# Substitutions in a nanobody against a Marinomonas LysR-family regulator

The target is a LysR-family transcriptional regulator from Marinomonas.

Target sequence: MLNTQHLMTYKALVETGSFTQTAKQLGLTQPAISQHIQKLEKELGESLLIRHGRRIELTPAGQVLLKHIDQLEVCYRDFMTSWERVAEHAH

Starting nanobody, numbered sequentially rather than by an antibody scheme: EVQLVESGGGVVQPGGSLRLSCAASGFDIYFFRMSWVRQAPGKGPEWVSSISASSGYTLYADSVKGRFTISRDNSKNTLYLQMNSLRPEDTALYYCARDAIRIDDQPRSGRFDHSSQGTLVTVSS

In silico complex, binder last:
């Protein structure tokens, strides 16, 4: 099972566009950001990022993952809404 | 090939509105932070607005907050800028750009890896 913290790190990197900004936003070091990405890549067996000098682009696999992370967030939000009703009610 | 083609510029009176479009090809805008930038005559480039990859949250320069709205239509692979309550100081060449993800943390003028040619917006009475 993919680690949710690693997934959120990956999404934050894509959205901020910067390892430094992601590290600051998440309270992590840049090596920790890289380690989270590497762990995802190892579990998935695919590279998520391609380097072009000082710039990075998402691989096709990286694009697939990002779309699924967005779907997972929707699912999680739907669950939390439903769970609040269980906690308030005998359902 | 990555291409960005903008349209929708023109001449408008103060208080008027324009909608700029930026059609992207060669990549899916969903996966990139996209920005609008403007350059007034005799001045350097000024960032106007951005929309994030994925979530699509938006950011605006203080000078345009409440008047301009950035948006995108992922099915048409197109970025938009709705400009309302236009003022003469909004007169500029407007272009769209794709942001790059950077390994190093020395942000320079190379923040964008691709940009459009630009469309002129003139706000005059």
């Amino acid at each position: 099972m993919l680690n949710t913290q690693h997934l959120m790190t990956y999404k934050a990197l894509v959205e901020t566009g910067s390892f430094t900004q992601t590290a600051k936003q998440l309270g992590l070091t840049q090596p920790a950001i890289s380690q989270h990405i590497q762990k995802l890549e190892k579990e998935l067996g695919e590279s998520l990022l391609i380097r072009h000098g000082r710039r990075i682009e998402l691989t096709p696999a990286g694009q697939v993952l990002l779309k699924h992370i967005d779907q997972l967030e929707v699912c999680y939000r739907d669950f939390m809404t439903s769970w609040e009703r269980v906690a308030e009610h005998a359902h | 090939e990555v291409q960005l083609v903008e349209s929708g510029g023109g001449v408008v009176q103060p208080g008027g509105s324009l909608r700029l479009s930026c059609a992207a090809s060669g990549f899916d805008i969903y996966f990139f932070r996209m920005s609008w930038v403007r350059q007034a005559p005799g001045k350097g480039p000024e960032w106007v607005s951005s929309i994030s990859a994925s979530s699509g949250y938006t950011l605006y320069a203080d000078s345009v907050k409440g008047r301009f709205t950035i948006s995108r239509d992922n099915s048409k692979n197109t970025l938009y800028l709705q400009m309302n309550s236009l003022r003469p100081e909004d007169t500029a060449l407007y272009y769209c750009a794709r942001d790059a993800i950077r390994i190093d943390d020395q942000p320079r003028s190379g923040r964008f890896d691709h940009s459009s040619q630009g469309t002129l917006v003139t706000v005059s009475s």

Every structure and binding outcome described here is a computational prediction, not a measurement.

## Design 1: tyrosine 57 to arginine, alanine 100 to leucine

These substitutions leave the nanobody a stronger predicted binder than the start. Where Tyr57 rested against the target's Glu15, Arg57 forms a salt bridge with it. Leu100 keeps alanine's contact with target Arg55 and also reaches Glu57. Charge pairing and fuller packing may both help, though their shares cannot be separated. This design becomes the current lead.

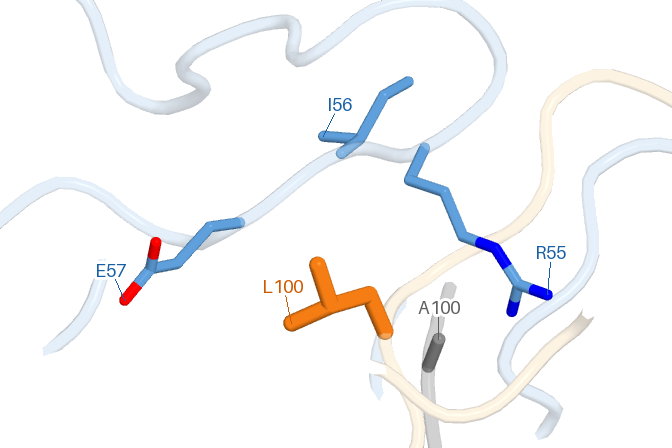
Alanine 100 to leucine, with the old side chain gray, the new one orange and target Arg55, Ile56 and Glu57 blue. The close-ups each come from a single predicted structure, whose polar contacts are dashed; the description keeps to bonds found in a majority of the models.

## Design 2: arginine 98 to glutamate, isoleucine 103 to tyrosine, arginine 111 to asparagine

Predicted binding strength for this variant is far lower than for the current lead. Tyr103 trades isoleucine's backbone hydrogen bond with target Arg54 for bonds to Thr20 and Arg51. Asn111 loses arginine's backbone bond to target Arg55, and Glu98 has no stable contact where Arg98 grazed target Glu57. Reversing a charge near that acid may be costly, but no substitution is tested alone. None is kept.

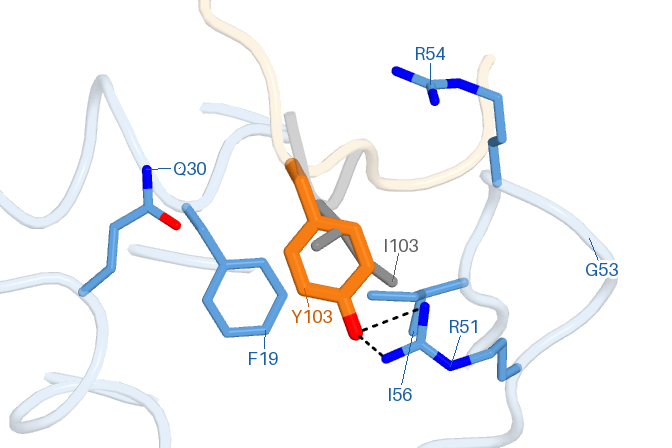
Isoleucine 103 to tyrosine, beside target Phe19, Arg51, Arg54 and Ile56.

## Design 3: arginine 57 to leucine, arginine 102 to phenylalanine

Swap in these two residues and the nanobody ends up a weaker binder in the model. Leu57 cannot form the salt bridge with target Glu15. Phe102 removes a positive charge near target Arg55, but keeps only the backbone bond to Gly17, losing the one to Phe19. The lost polar contacts plausibly outweigh any relief from repulsion, and both arginines stay.

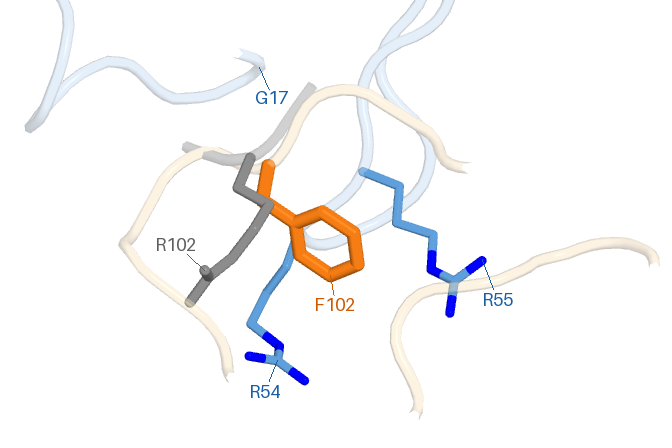
Arginine 102 to phenylalanine, with target Gly17, Arg54 and Arg55.

## Design 4: phenylalanine 31 to asparagine

This single substitution leaves the nanobody a far weaker predicted binder. Phe31 lies against target Leu58, Gln63, Leu66 and Lys67, whereas the Asn31 variant cannot be placed reliably on the target. A small polar amide is probably a poor substitute for a ring covering two leucines. Phe31 is retained.

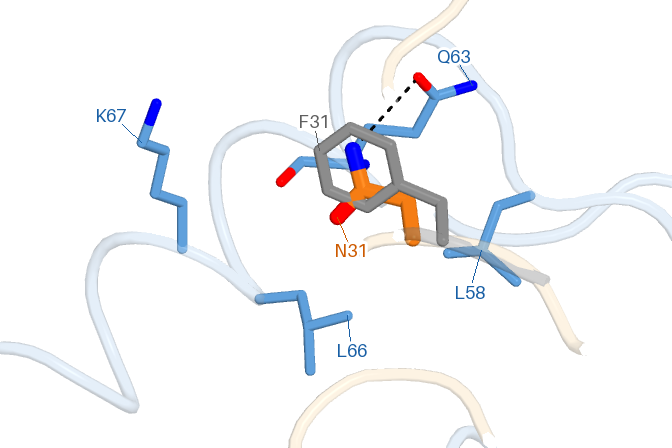
Phenylalanine 31 to asparagine, among target Leu58, Gln63, Leu66 and Lys67.

## Design 5: isoleucine 101 to phenylalanine, glycine 110 to glutamate

Computed binding for this pair falls far below the current lead's. Ile101 nestles among target Leu13, Val14, Gly17, Phe19 and Ile56 and pairs its backbone with Ile56, while Gly110 only skims target Arg55. The variant yields no dependable binding arrangement. The ring may be too bulky, or replacing glycine may distort the binder's loop. Both substitutions are dropped.

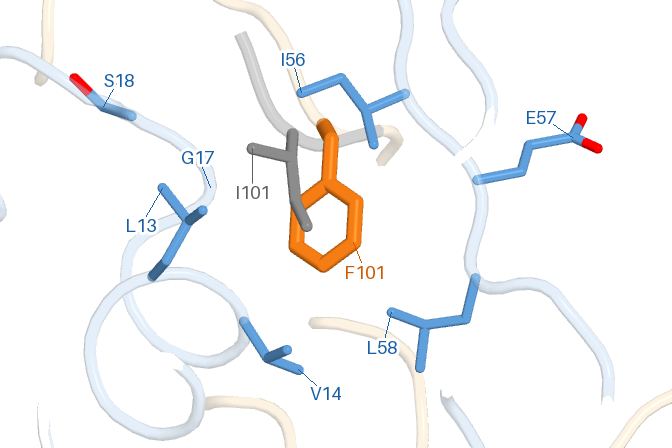
Isoleucine 101 to phenylalanine, near target Leu13, Val14, Gly17 and Ile56.

## Design 6: phenylalanine 32 to tyrosine

Put tyrosine at position 32 and the nanobody is predicted to bind more strongly. Phe32 only brushed target Glu57 and Gln63, but Tyr32 hydrogen-bonds to Glu57. The added hydroxyl probably explains the gain by giving that carboxylate a donor, even though the binder's Leu100 loses its contact with the same residue. This becomes the current lead.

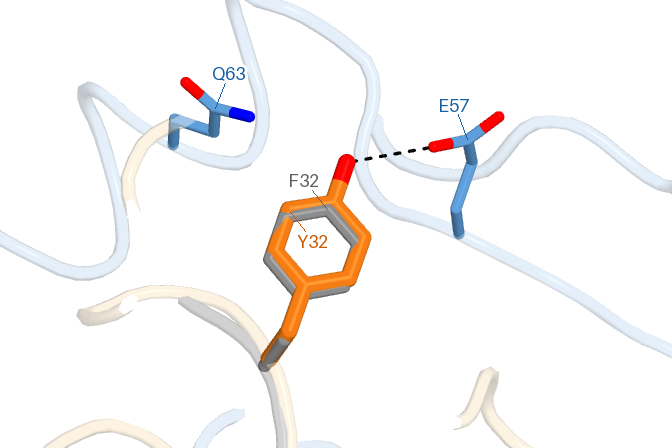
Phenylalanine 32 to tyrosine, next to target Glu57 and Gln63.

## Design 7: arginine 33 to isoleucine, isoleucine 103 to tyrosine, arginine 111 to glutamate

Together these leave the nanobody a stronger binder in the prediction. Arg111 hardly met target Arg55 in design 6, whereas Glu111 makes a salt bridge and a backbone hydrogen bond with it. Tyr103 still lies on target Phe19 and Ile56, exchanging the bond to Arg54 for bonds to Thr20 and Arg51. Binder position 33 makes only glancing contact before and after.

Tyr103 also appears in design 2, so its company seems to matter. An acid facing target Arg55 is an appealing explanation, but is not isolated. All three substitutions enter the current lead.

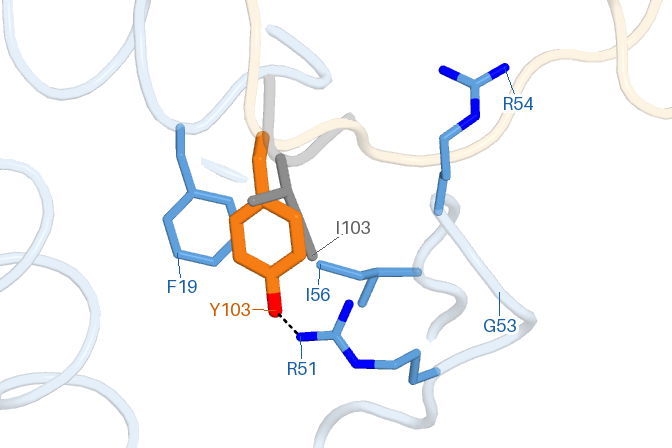
Isoleucine 103 to tyrosine, with target Phe19, Arg51, Arg54 and Ile56.

## Design 8: aspartate 99 to isoleucine

Modelled binding strength for the Ile99 variant seems level with the current lead. Asp99 scarcely reaches target Arg55, and isoleucine finds no lasting contact, suggesting that this side chain contributes little. The binder's Tyr32 and Leu100 lose their packing against target Glu57 without evident cost. Asp99 stays.

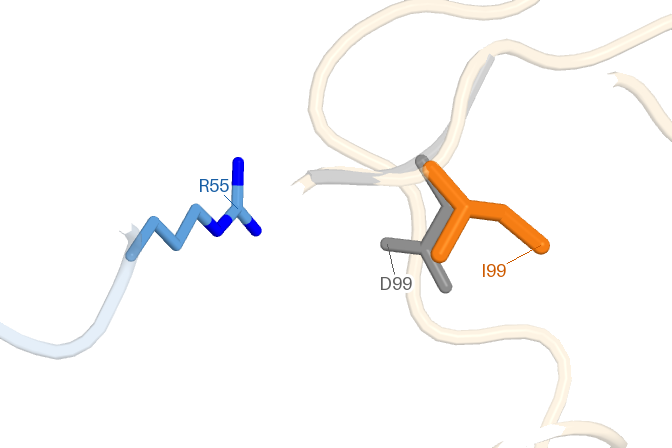
Aspartate 99 to isoleucine, near target Arg55.

## Design 9: isoleucine 101 to leucine, tyrosine 103 to leucine

Swap in two leucines and the nanobody ends up a much weaker predicted binder. Leu101 keeps the backbone bond to target Ile56 and gains Leu58, but loses Val14 and Phe19. Leu103 retains tyrosine's packing on target Phe19 and Ile56 without any of its hydrogen bonds. Altered branching at 101, lost bonds at 103, or both could be responsible. Neither leucine is kept.

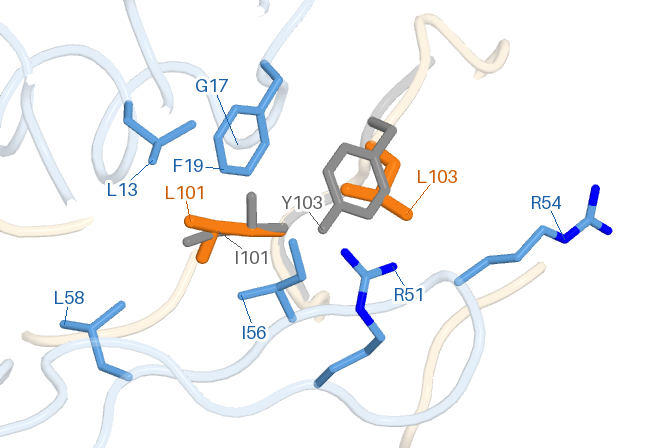
Isoleucine 101 to leucine and tyrosine 103 to leucine, with target Leu13, Phe19, Arg51, Ile56 and Leu58.

## Design 10: leucine 100 to tryptophan, aspartate 104 to proline

This pair leaves computed binding far weaker. Trp100 touches the same target residues as leucine, Arg55 and Glu57. Pro104 loses aspartate's backbone bond to target Ser18, and the binder's Arg102 loses its own to target Phe19. Although other bonds appear nearby, proline's rigidity or tryptophan's bulk may shift the loop unfavorably. The current lead stands.

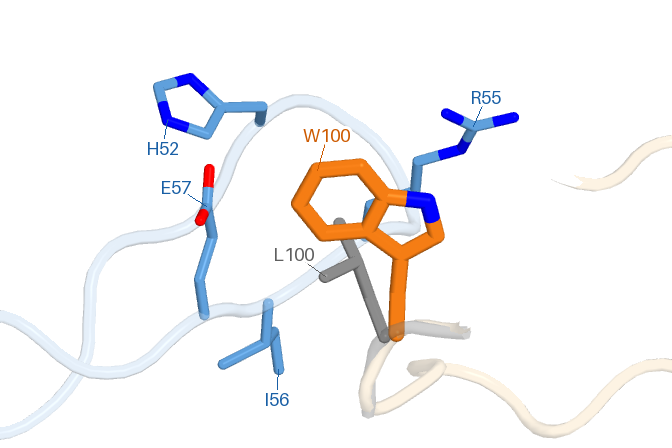
Leucine 100 to tryptophan, beside target His52, Arg55, Ile56 and Glu57.

## Design 11: tyrosine 103 to threonine

Expected binding strength for the Thr103 variant is about that of the current lead. Threonine still contacts target Phe19 and Ile56, and replaces tyrosine's bonds to Thr20 and Arg51 with bonds to the Arg54 backbone. The binder's Asp104 trades its bond to target Ser18 for a salt bridge with Arg55. A ring thus seems dispensable at 103 when packing and hydrogen bonding persist. Tyr103 is carried forward.

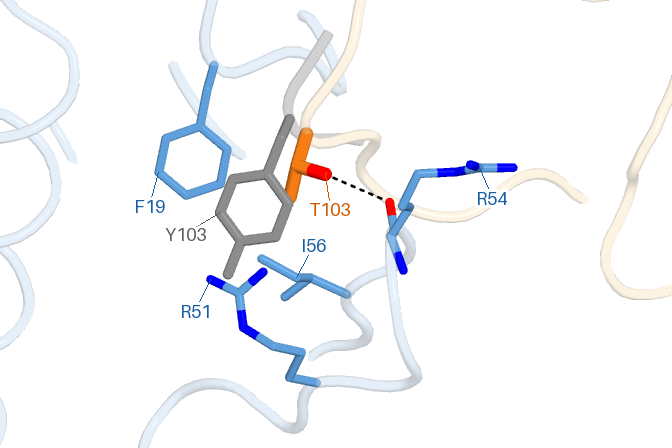
Tyrosine 103 to threonine, among target Phe19, Arg51, Arg54 and Ile56.

## Design 12: alanine 53 to threonine, arginine 98 to phenylalanine, leucine 100 to phenylalanine

Introduce all three and predicted binding ends up far weaker. Thr53 turns alanine's faint contacts into packing on target Val14 and a hydrogen bond to Glu15. Phe100 meets target Arg55 and Glu57 as leucine did, while Phe98 loses arginine's marginal contact with Glu57. The contacts do not explain so large a drop, and the set is discarded.

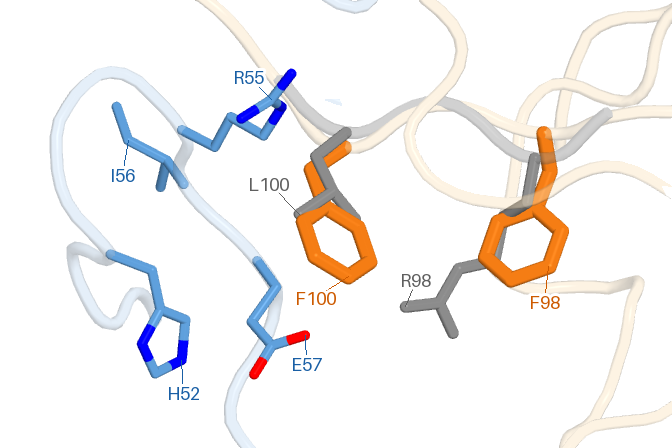
Leucine 100 to phenylalanine and arginine 98 to phenylalanine, with target His52, Arg55, Ile56 and Glu57.

## Design 13: isoleucine 33 to leucine, isoleucine 101 to glutamate

These substitutions leave the nanobody a far weaker binder in the model, with no trustworthy placement on the target. Ile33 had little contact, and leucine is a mild replacement. Glu101 is the likelier cause, since it would bring a charge into the nonpolar target patch that isoleucine fills. Both isoleucines remain.

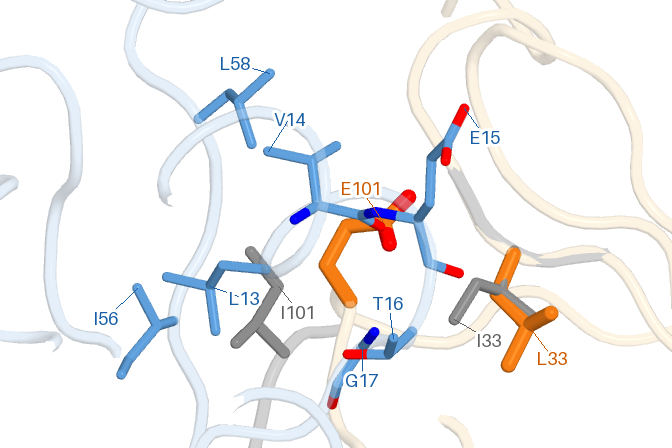
Isoleucine 101 to glutamate and isoleucine 33 to leucine, overlaid on the current lead's pose near target Leu13, Val14, Thr16 and Ile56.

## Design 14: alanine 53 to tyrosine, isoleucine 101 to valine, tyrosine 103 to phenylalanine

Predicted affinity for this variant is far below the current lead's, and its position on the target is uncertain. Tyr53 may crowd target Val14 and Glu15, which alanine just grazed. Val101 may underfill isoleucine's site, and Phe103 lacks the hydroxyl available for bonding to target Arg51. These possibilities cannot be told apart, and nothing is carried forward.

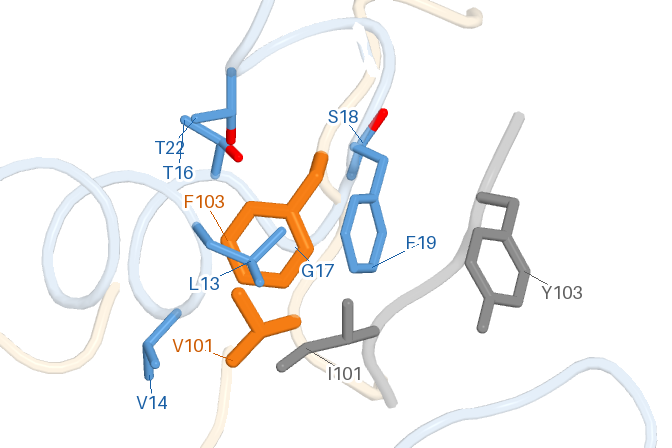
Tyrosine 103 to phenylalanine and isoleucine 101 to valine, overlaid on the current lead's pose near target Leu13, Val14, Gly17 and Phe19.

## Design 15: isoleucine 33 to tryptophan, serine 54 to histidine, aspartate 104 to glutamine

Swap in these three and the nanobody ends up a weaker predicted binder. Trp33 presses on target Glu15, Thr16 and Gly17, which isoleucine only skimmed. His54 keeps serine's hydrogen bonds to target Glu15 and Asp70 but not Lys11. Gln104 loses the backbone bond to target Ser18, and the binder's Ser55 no longer bonds to target Glu15. The new contacts apparently fail to repay these losses, so the current lead holds.

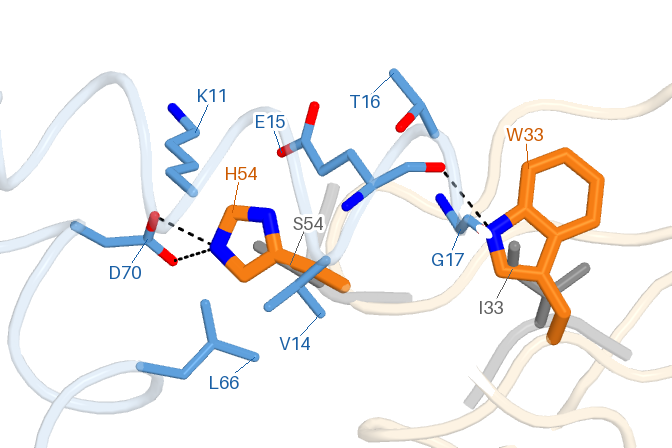
Serine 54 to histidine and isoleucine 33 to tryptophan, with target Lys11, Glu15, Thr16, Leu66 and Asp70.

## Design 16: alanine 53 to lysine

Lysine here leaves computed binding far weaker. Ala53 sits lightly by target Val14 and Glu15, whereas Lys53 reaches target Leu66. The binder's Phe31 and Ser54 both lose contact with that leucine, and Ser54 also loses its bond to target Lys11. The long side chain seems to displace useful neighbors, and it is not kept.

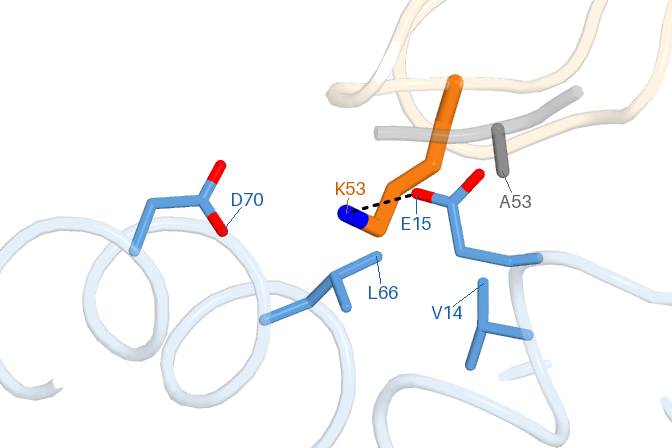
Alanine 53 to lysine, among target Val14, Glu15, Leu66 and Asp70.

## The final design and what the predictions favor

Design 7 is the best overall, with a confidently modelled interface and far stronger predicted binding than the start. It carries Tyr32, Ile33, Arg57, Leu100, Tyr103 and Glu111.

Final sequence: EVQLVESGGGVVQPGGSLRLSCAASGFDIYFYIMSWVRQAPGKGPEWVSSISASSGRTLYADSVKGRFTISRDNSKNTLYLQMNSLRPEDTALYYCARDLIRYDDQPRSGEFDHSSQGTLVTVSS

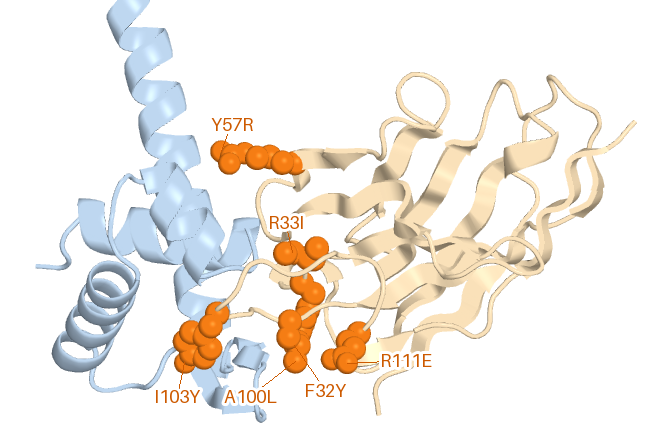
The whole final complex, with the target pale blue, the binder pale orange and side chains that differ from the start as orange spheres.

The predictions favor two hydrophobic anchors on the binder: Phe31 against target Leu58 and Leu66, and Ile101 among target Leu13, Val14, Phe19 and Ile56. Every replacement of Ile101 fares far worse, although each comes with other substitutions. Binder residues 101 to 104 also hold the target through backbone hydrogen bonds, with tyrosine or threonine serving about equally at 103.

Around these anchors, the models favor matched polar groups: Tyr32 for target Glu57, and small hydroxyl residues at 54 and 55 for target Glu15. Glu111, facing target Arg55, is supported only as part of a combination, as are Leu100 and Arg57. The Arg57 salt bridge is not among the final design's contacts.

The predictions argue against a small polar residue at 31 and lysine at 53. Less directly, they discourage other enlargements at 53, changes of shape or charge at 101, aromatic rings at 100, proline at 104 and replacing Arg98.